Interviewer: What surface does this minibinder cover on its target, a halobacterial output domain-containing protein from Halalkalicoccus?

Designer: It covers the exposed edge of a beta strand and a neighbouring stretch of loop and strand. All the structures and binding outcomes here are predictions from modeled complexes, not measurements.

Interviewer: The target sequence is: MDEHSRTVDIADWEAIVSELDRFCVDGMTHVESDMAHCTIGDATIEIHADGRVAGSMPLHEFDGVIETLEFDHVGGTISAESEEITYTFRRPGETIT

The starting binder, our first parent sequence, is: GEEEIRKRMKKNVKKFQEENPKYKKKLKDYSEDELNELAIYVYKKVPAELGFASGELEVNGKEVAPSKKMLEELEKILEEQ

Predicted starting complex, target first:
Amino acid sequence: MDEHSRTVDIADWEAIVSELDRFCVDGMTHVESDMAHCTIGDATIEIHADGRVAGSMPLHEFDGVIETLEFDHVGGTISAESEEITYTFRRPGETIT
Amino acid sequence: GEEEIRKRMKKNVKKFQEENPKYKKKLKDYSEDELNELAIYVYKKVPAELGFASGELEVNGKEVAPSKKMLEELEKILEEQ
């Protein structure tokens, strides 16, 4: 498995915090006991230990309950998945060439 | 920021309408599917052009408009035409 990409179950809070901190390049990571968020520019992604994920940026918002998260540190995305929904947060300015 | 995003939205709405002349019409004549298609087009173009963060939502494997805020702003842009 490429260590630049990792899929994490929502129950694995320690892994989520570690991966979010790695993901949040050029941004600010904030961690509380049951919530962590990364803010880069005008965009924020919040991940809650109970499975709620929220994304916020100008003209866009998402809030949903998910089961797994895929952190793609090279591609610059977090994909939050449940049976019905896939929400993908892409951080600013990241290109892969 | 947000002002630059709105300017790019206006540009890309006009570009889409030039490429798809049937979309040169008043907001009241757009179907829900047409508004979603326009919204998805614009929301993919604007963050890509500026290197800004973006969010994509799929429901049951189908991409949908990213948010109500985006659709509301698009409606305002069409009303200004």

How do they meet?

Designer: The binder's strand pairs with the target's through backbone hydrogen bonds: binder Ser54, Glu56, Glu58 and Asn60 to target Arg90, Thr88, Thr86 and Glu84, respectively. The binder's helices and a loop gather around target Pro58, Leu59, His60 and Glu61.

Interviewer: Briefly, what does Met9→Pro/Glu58→Ala in the binder do to binding?

Designer: It impairs predicted binding severely, leaving no reliable complex. Met9, in the first helix, only grazes target Leu59 in the parent, while Glu58 pairs with target Thr86. Alanine can still make backbone bonds, so I suspect proline disrupts the helix, though the changes aren't separated.

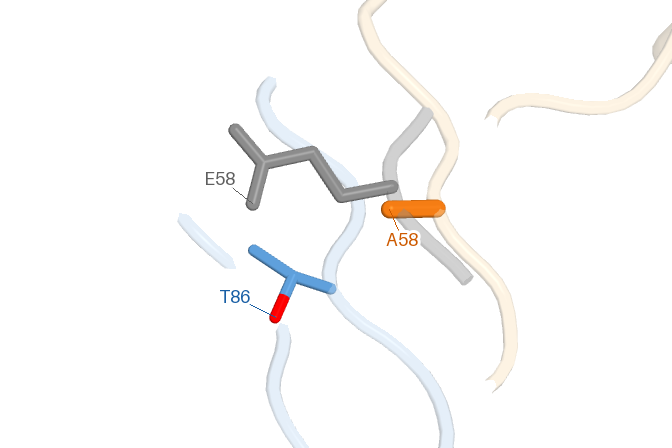
Glu58→Ala is shown by target Thr86, with the old side chain gray, the new one orange and target residues blue. Here and below, any dashes link polar atoms that lie close in one sampled model; the text follows the consensus of the predictions, so the two can differ.

Interviewer: I'm deciding whether to order Glu58→Gln/Lys69→Arg. Does it bind better or worse than the parent sequence?

Designer: Neither, it's predicted to be about the same. Glutamine keeps the backbone bond to target Thr86. Arginine, in the third helix, preserves lysine's positive charge, its salt bridge to target Glu61 and its contact with target Leu59.

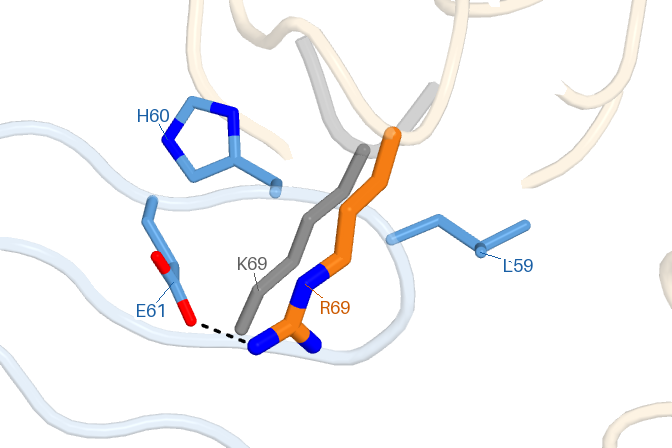
Lys69→Arg is shown with target Leu59, His60 and Glu61.

Interviewer: Claim: Gly55→Pro/Pro66→Ser and the parent bind about equally. True or false?

Designer: False; the mutant is predicted to bind far worse, with no dependable pose. In the parent, strand residue Gly55 lightly touches target Met57, His60, Tyr87 and Thr88, and the backbone of loop residue Pro66 bonds to target His60. Proline may distort the strand, and serine may loosen the loop.

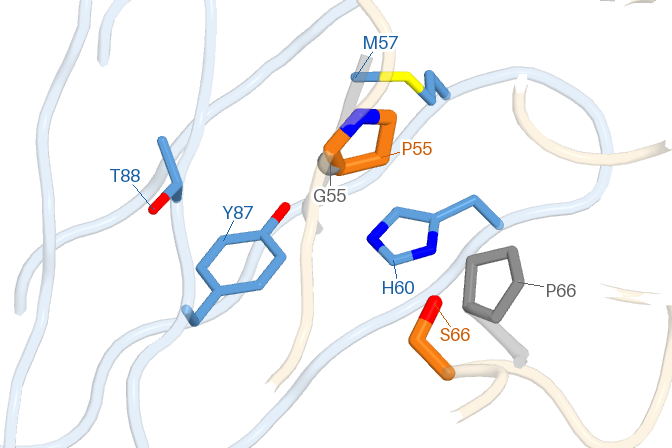
Gly55→Pro and Pro66→Ser are shown with target Met57, His60, Tyr87 and Thr88.

Interviewer: Does Ser54→Glu/Gly55→Ala favour binding or disfavour it?

Designer: Neither, the prediction suggests. Glu54 retains the backbone bond to target Arg90. Alanine's methyl group settles against target Met57, His60 and Tyr87, and binder Phe52 meets target Pro58, but the added contact brings no net gain in this combination.

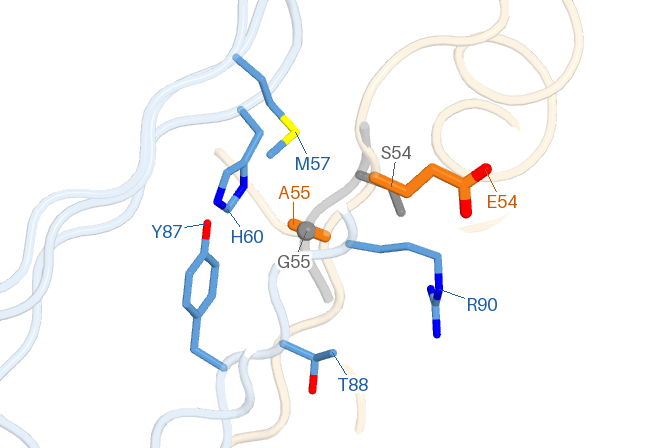
Gly55→Ala and Ser54→Glu are shown with target Met57, His60, Tyr87, Thr88 and Arg90.

Interviewer: Does binding rise after Glu56→Gln/Val59→Arg?

Designer: No, predicted binding stays flat. Gln56 still pairs with target Thr88. Further along the strand, Arg59 rests on target Ile85, where valine only skims target Glu84, but binder Ile5 loses its contact with target Pro58.

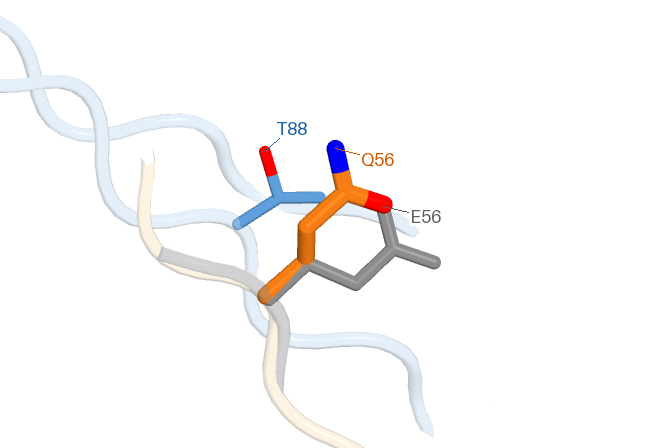
Glu56→Gln is shown beside target Thr88.

Interviewer: With Ala53→Met/Glu58→Ile, would the binder hold the target more firmly?

Designer: No, less firmly, as modeled. Ala53, in the loop before the strand, nestles against target Met57, Arg91 and Pro92. Methionine reaches instead to target Ile40, Ala43, Thr44, Ile45 and Arg90, while Ile58 keeps its backbone pairing. The longer side chain at 53 may push the loop out of place.

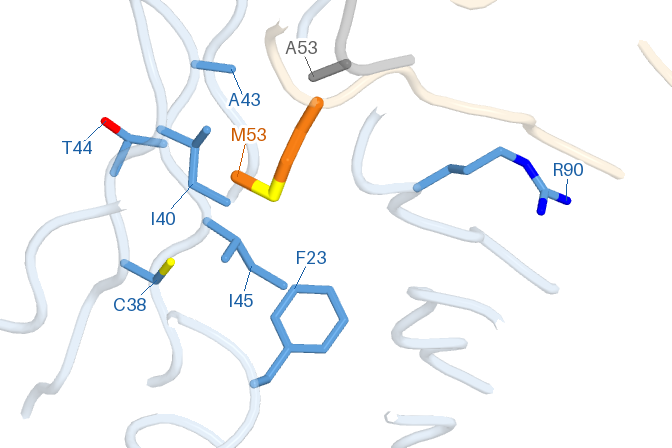
Ala53→Met is shown with target residues including Ile40, Ala43, Thr44, Ile45 and Arg90.

Interviewer: Briefly, Pro47→Met/Phe52→Met and binding?

Designer: Predicted binding improves, and this becomes the parent sequence. Pro47, in the second helix, has no lasting target contact, whereas methionine brushes target Pro58 and Leu59. In the loop, Met52 lies against target Pro58, where phenylalanine only grazes target Pro92. Binder Tyr43 also gains target Leu59, and binder Glu56 forms a salt bridge with target Arg90. Flexible nonpolar side chains plausibly suit the Pro58 and Leu59 patch, though the credit belongs to the pair.

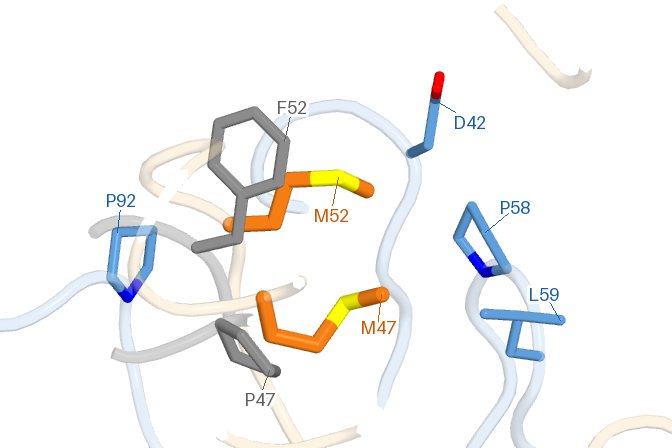
Phe52→Met and Pro47→Met are shown with target Asp42, Pro58, Leu59 and Pro92.

Interviewer: Suppose I order Glu18→Lys/Glu58→Ile/Glu72→Lys/Glu79→Asp. Is it better or worse than the parent?

Designer: Better; predicted binding improves, and all four changes carry forward. Helix positions 18, 72 and 79 stay clear of the target, and Ile58 pairs with target Thr86 as glutamate does. A backbone bond from binder Gly51 to target Gly93 appears, while the Glu56 salt bridge goes. The contacts don't really explain the gain. Isoleucine suits strands, and less negative charge may help against an acidic target.

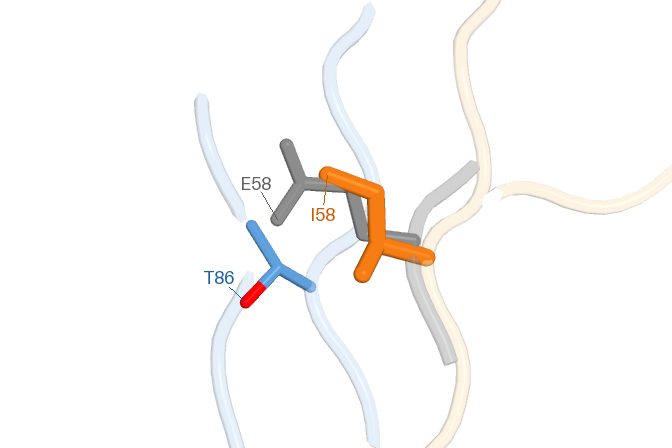
Glu58→Ile is shown beside target Thr86.

Interviewer: True or false: Ala53→Leu/Glu56→Tyr binds about as well as the parent?

Designer: False; predicted binding is far worse, and no convincing complex emerges. In the parent, Ala53 sits against target Arg91 and Pro92, and Glu56 pairs with target Thr88. Leucine may be too bulky there, echoing methionine, but tyrosine could contribute.

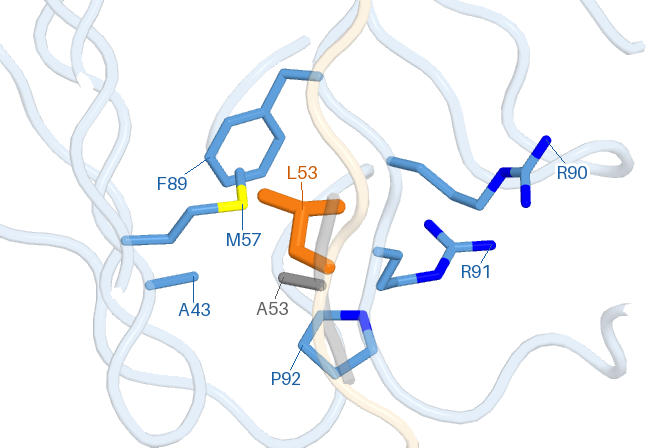
Ala53→Leu is shown with target Ala43, Met57 and Phe89 through Pro92.

Interviewer: Does Ile5→Asn/Ser54→Gln/Glu56→Tyr/Pro66→Gln favour binding?

Designer: It disfavours it in the prediction. Both strand changes keep their backbone bonds, and Tyr56 adds packing on target Thr88 and Arg90 and a hydrogen bond to the latter. But Asn5 gives up isoleucine's light touch on target Pro58 and Leu59, Gln66 lacks proline's backbone bond to target His60, and binder Gly51 loses its bond. Those losses may outweigh the gains. Tyr56 can evidently be accommodated, which points toward Leu53 in the previous mutant.

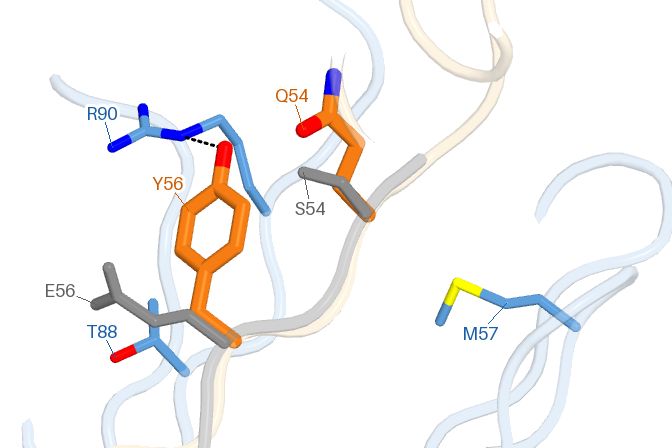
Glu56→Tyr and Ser54→Gln are shown with target Met57, Thr88 and Arg90.

Interviewer: Does binding rise with Tyr43→Arg/Glu49→Gln/Ala53→Glu/Pro66→Val?

Designer: No, predicted binding falls sharply, without a trustworthy pose. In the parent, Tyr43 in the second helix covers target Leu59 and His60, Pro66 also holds target His60, and Glu49 skims target Thr95 and Ile96. Putting charges at the packed positions 43 and 53 could be costly, but I can't single out one change.

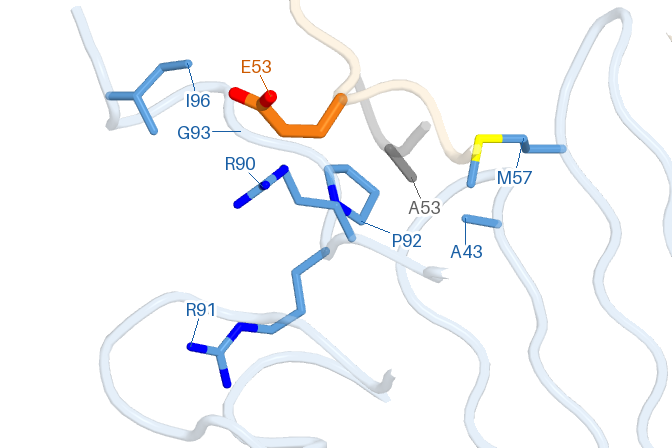
Ala53→Glu is shown with target residues including Ala43, Met57, Arg91 and Pro92.

Interviewer: Would Tyr43→Leu/Ile58→Asp give a firmer hold?

Designer: No, a much weaker predicted hold, with no credible arrangement of the two proteins. Leucine removes the aromatic ring lying on target Leu59 and His60. Aspartate, a poor strand former, may unsettle the pairing with target Thr86. Either could be responsible.

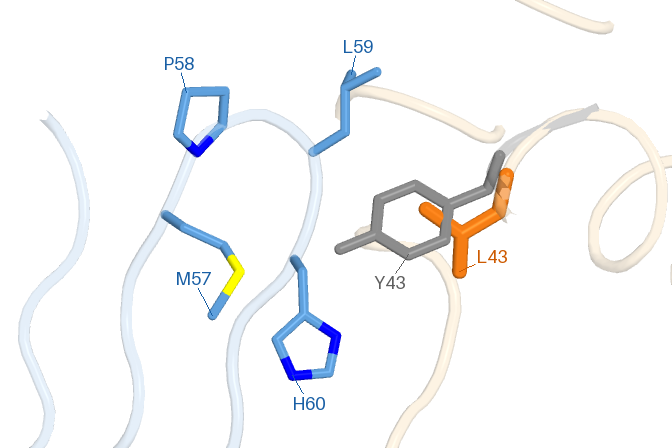
Tyr43→Leu is shown with target Met57 through His60, the mutant laid onto the parent's pose.

Interviewer: What does Leu50→Ile/Leu57→Tyr do to binding?

Designer: It impairs it, in the model. Strand residue Leu57 fits against target Phe62 and Tyr87; tyrosine keeps Phe62 but trades Tyr87 for Ile85. At the end of the second helix, Ile50 loses leucine's faint contact with target Thr95, and binder Gly51 loses its bond. Leucine's shape may fit the two target rings better.

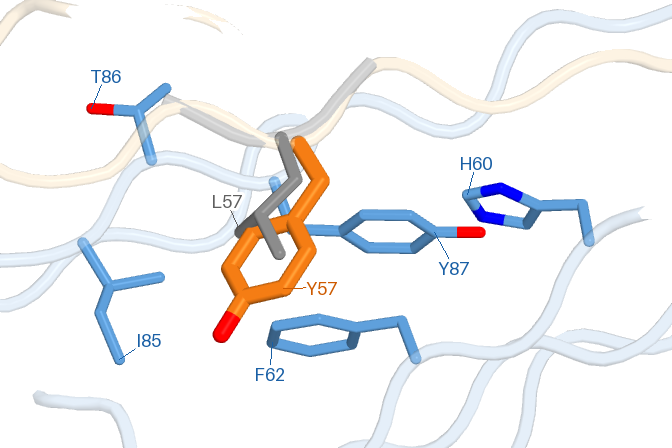
Leu57→Tyr is shown with target His60, Phe62, Ile85, Thr86 and Tyr87.

Interviewer: I'm considering ordering Ala53→Pro/Glu56→Val. Better or worse than the parent?

Designer: Worse; predicted binding drops. Val56 keeps the bond to target Thr88. Pro53 retains target Pro92 but exchanges Arg91 for Ile40, Ala43 and Phe89. Despite new contacts elsewhere, binder Gly51 loses its bond and binder Leu57 leaves target Tyr87, suggesting that proline shifts the loop and strand.

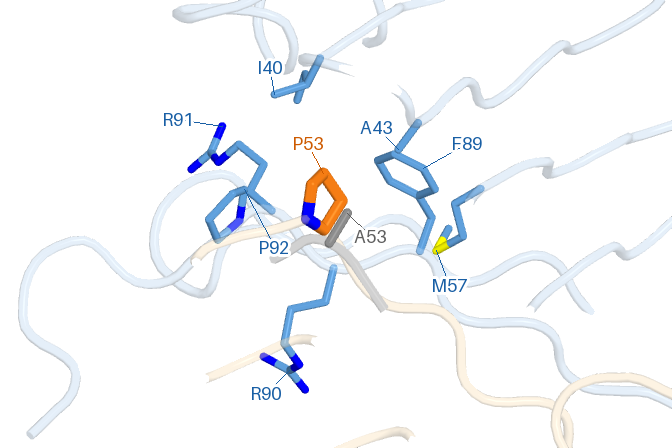
Ala53→Pro is shown with target Ile40, Ala43, Met57 and Phe89 through Pro92.

Interviewer: Claim: Ala48→Leu/Glu56→Ser/Leu57→Asp/Glu73→Arg binds about like the parent. True?

Designer: False; it's predicted to bind worse. Asp57 hydrogen-bonds to target His60 but abandons target Phe62 and Tyr87. Ser56 keeps its pairing, Leu48 loses alanine's slight contact with target Ile96, and Arg73 in the third helix reaches target Leu59. Binder Gly51 and Pro66 lose backbone bonds too. A charge probably substitutes poorly for leucine's nonpolar packing.

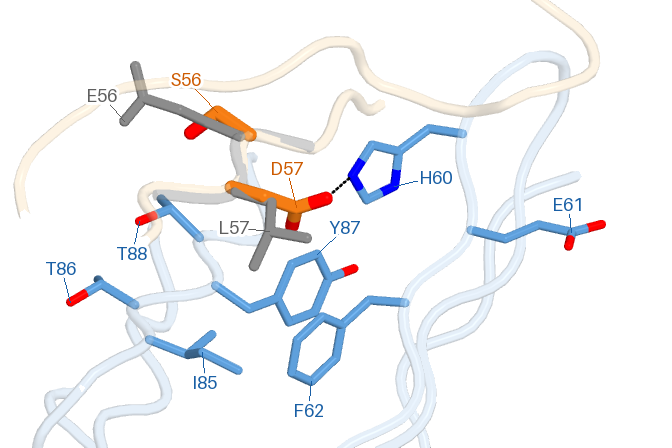
Leu57→Asp and Glu56→Ser are shown with target His60 through Phe62 and Ile85 through Thr88.

Interviewer: Does Gly55→Ala/Val64→Lys favour binding or disfavour it?

Designer: It favours predicted binding, and becomes the parent sequence. Alanine turns glycine's glancing contacts into packing on target Met57, His60 and Tyr87, while loop position 64 stays off the target. Binder Ala53 loses target Arg91, and binder Pro66 its bond to target His60. The methyl plausibly fills a small gap, but Ala55 gives no gain alongside Glu54 in the earlier parent, so Lys64 or the background may matter.

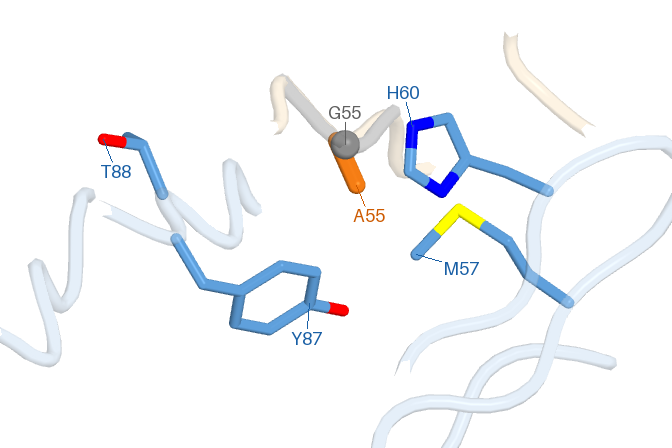
Gly55→Ala is shown with target Met57, His60, Tyr87 and Thr88.

Interviewer: Does binding rise after Gly1→Ser/Ala39→Ser?

Designer: No, it stays flat in the prediction. Neither the chain's first residue nor position 39 in the second helix engages the target, before or after.

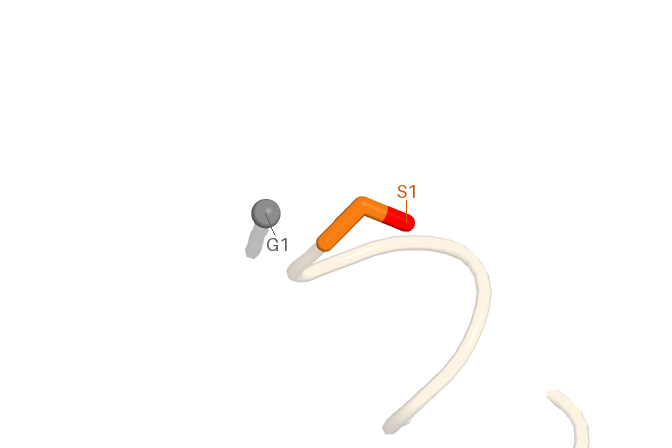
Gly1→Ser is shown, with no target residue close enough to draw.

Interviewer: Would the binder hold on more firmly with Ala55→Pro/Pro66→Ser?

Designer: No, far less firmly, as modeled. Pro55 touches the same target residues as alanine, but binder Ser54 no longer pairs backbone to backbone with target Arg90, and binder Ala53 leaves target Pro92. Ser66 bonds to target His60, replacing proline's packing there and its backbone bond to target Glu61. Both strand and loop seem disturbed, and since these substitutions only appear together, I can't apportion blame.

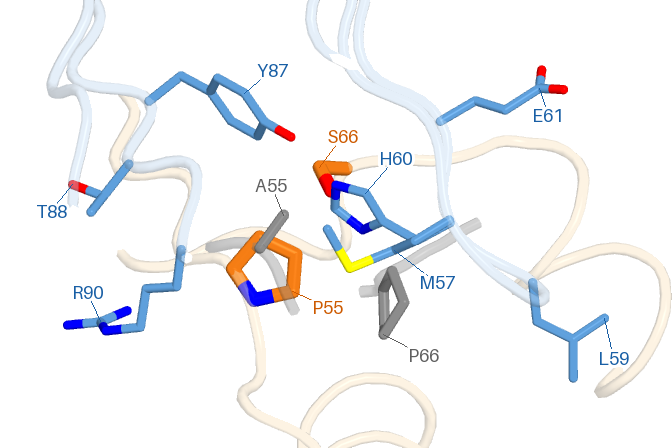
Ala55→Pro and Pro66→Ser are shown with target residues including Met57, His60, Glu61, Tyr87 and Arg90.

Interviewer: Briefly, Met9→Phe/Leu57→Gln and binding?

Designer: Predicted binding is impaired. Phe9 contacts target Leu59 as methionine does, but binder Ile5 loses that contact. Gln57 keeps target Phe62 and loses Tyr87. Every replacement of Leu57 gives up that ring, which may explain their shared decline.

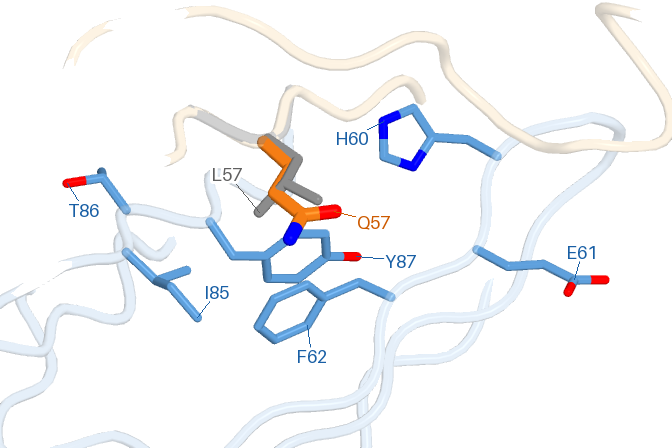
Leu57→Gln is shown with target His60 through Phe62 and Ile85 through Tyr87.

Interviewer: Which design comes out best overall?

Designer: The one carrying Glu18→Lys/Pro47→Met/Phe52→Met/Gly55→Ala/Glu58→Ile/Val64→Lys/Glu72→Lys/Glu79→Asp. It has a confidently modeled interface and is predicted to bind far better than the start. Its sequence is: GEEEIRKRMKKNVKKFQKENPKYKKKLKDYSEDELNELAIYVYKKVMAELGMASAELIVNGKEKAPSKKMLKELEKILDEQ

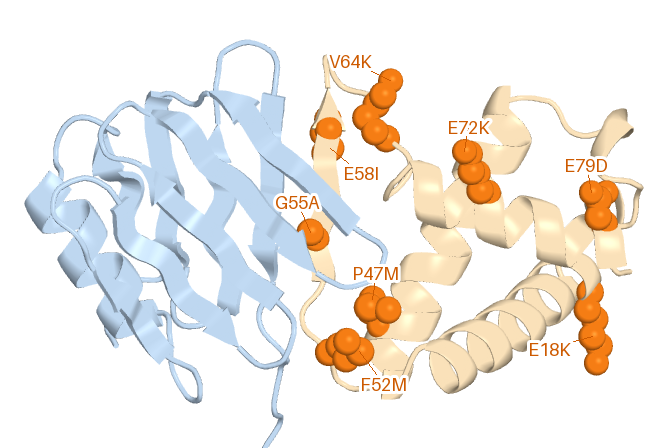
The whole final complex is shown, target pale blue and binder pale orange, with side chains that differ from the start as orange spheres.

Interviewer: So what does this target want from a binder?

Designer: The predictions favour an intact strand pairing, from binder positions 54, 56, 58 and 60 to target Arg90, Thr88, Thr86 and Glu84. The first three keep those bonds with various side chains. Between them, the preference is for a small alanine at 55, against target Met57, His60 and Tyr87, and leucine at 57, against target Phe62 and Tyr87.

They also favour nonpolar cover for target Pro58 and Leu59, supplied by binder Ile5, Met9, Tyr43, Met47, Met52 and Met70. Binder Tyr43, Pro66 and Ser67 surround target His60, and binder Ala53 stays small beside target Pro92.

Mutants fare worse with anything larger at 53, proline at 9 or 55, aspartate at 58, or replacements for Tyr43, Leu57 or Pro66. Those changes all come in combinations, so each warning is an inference. Extra contacts alone don't raise predicted binding; the models favour side chains that fit while leaving the strand pairing undisturbed.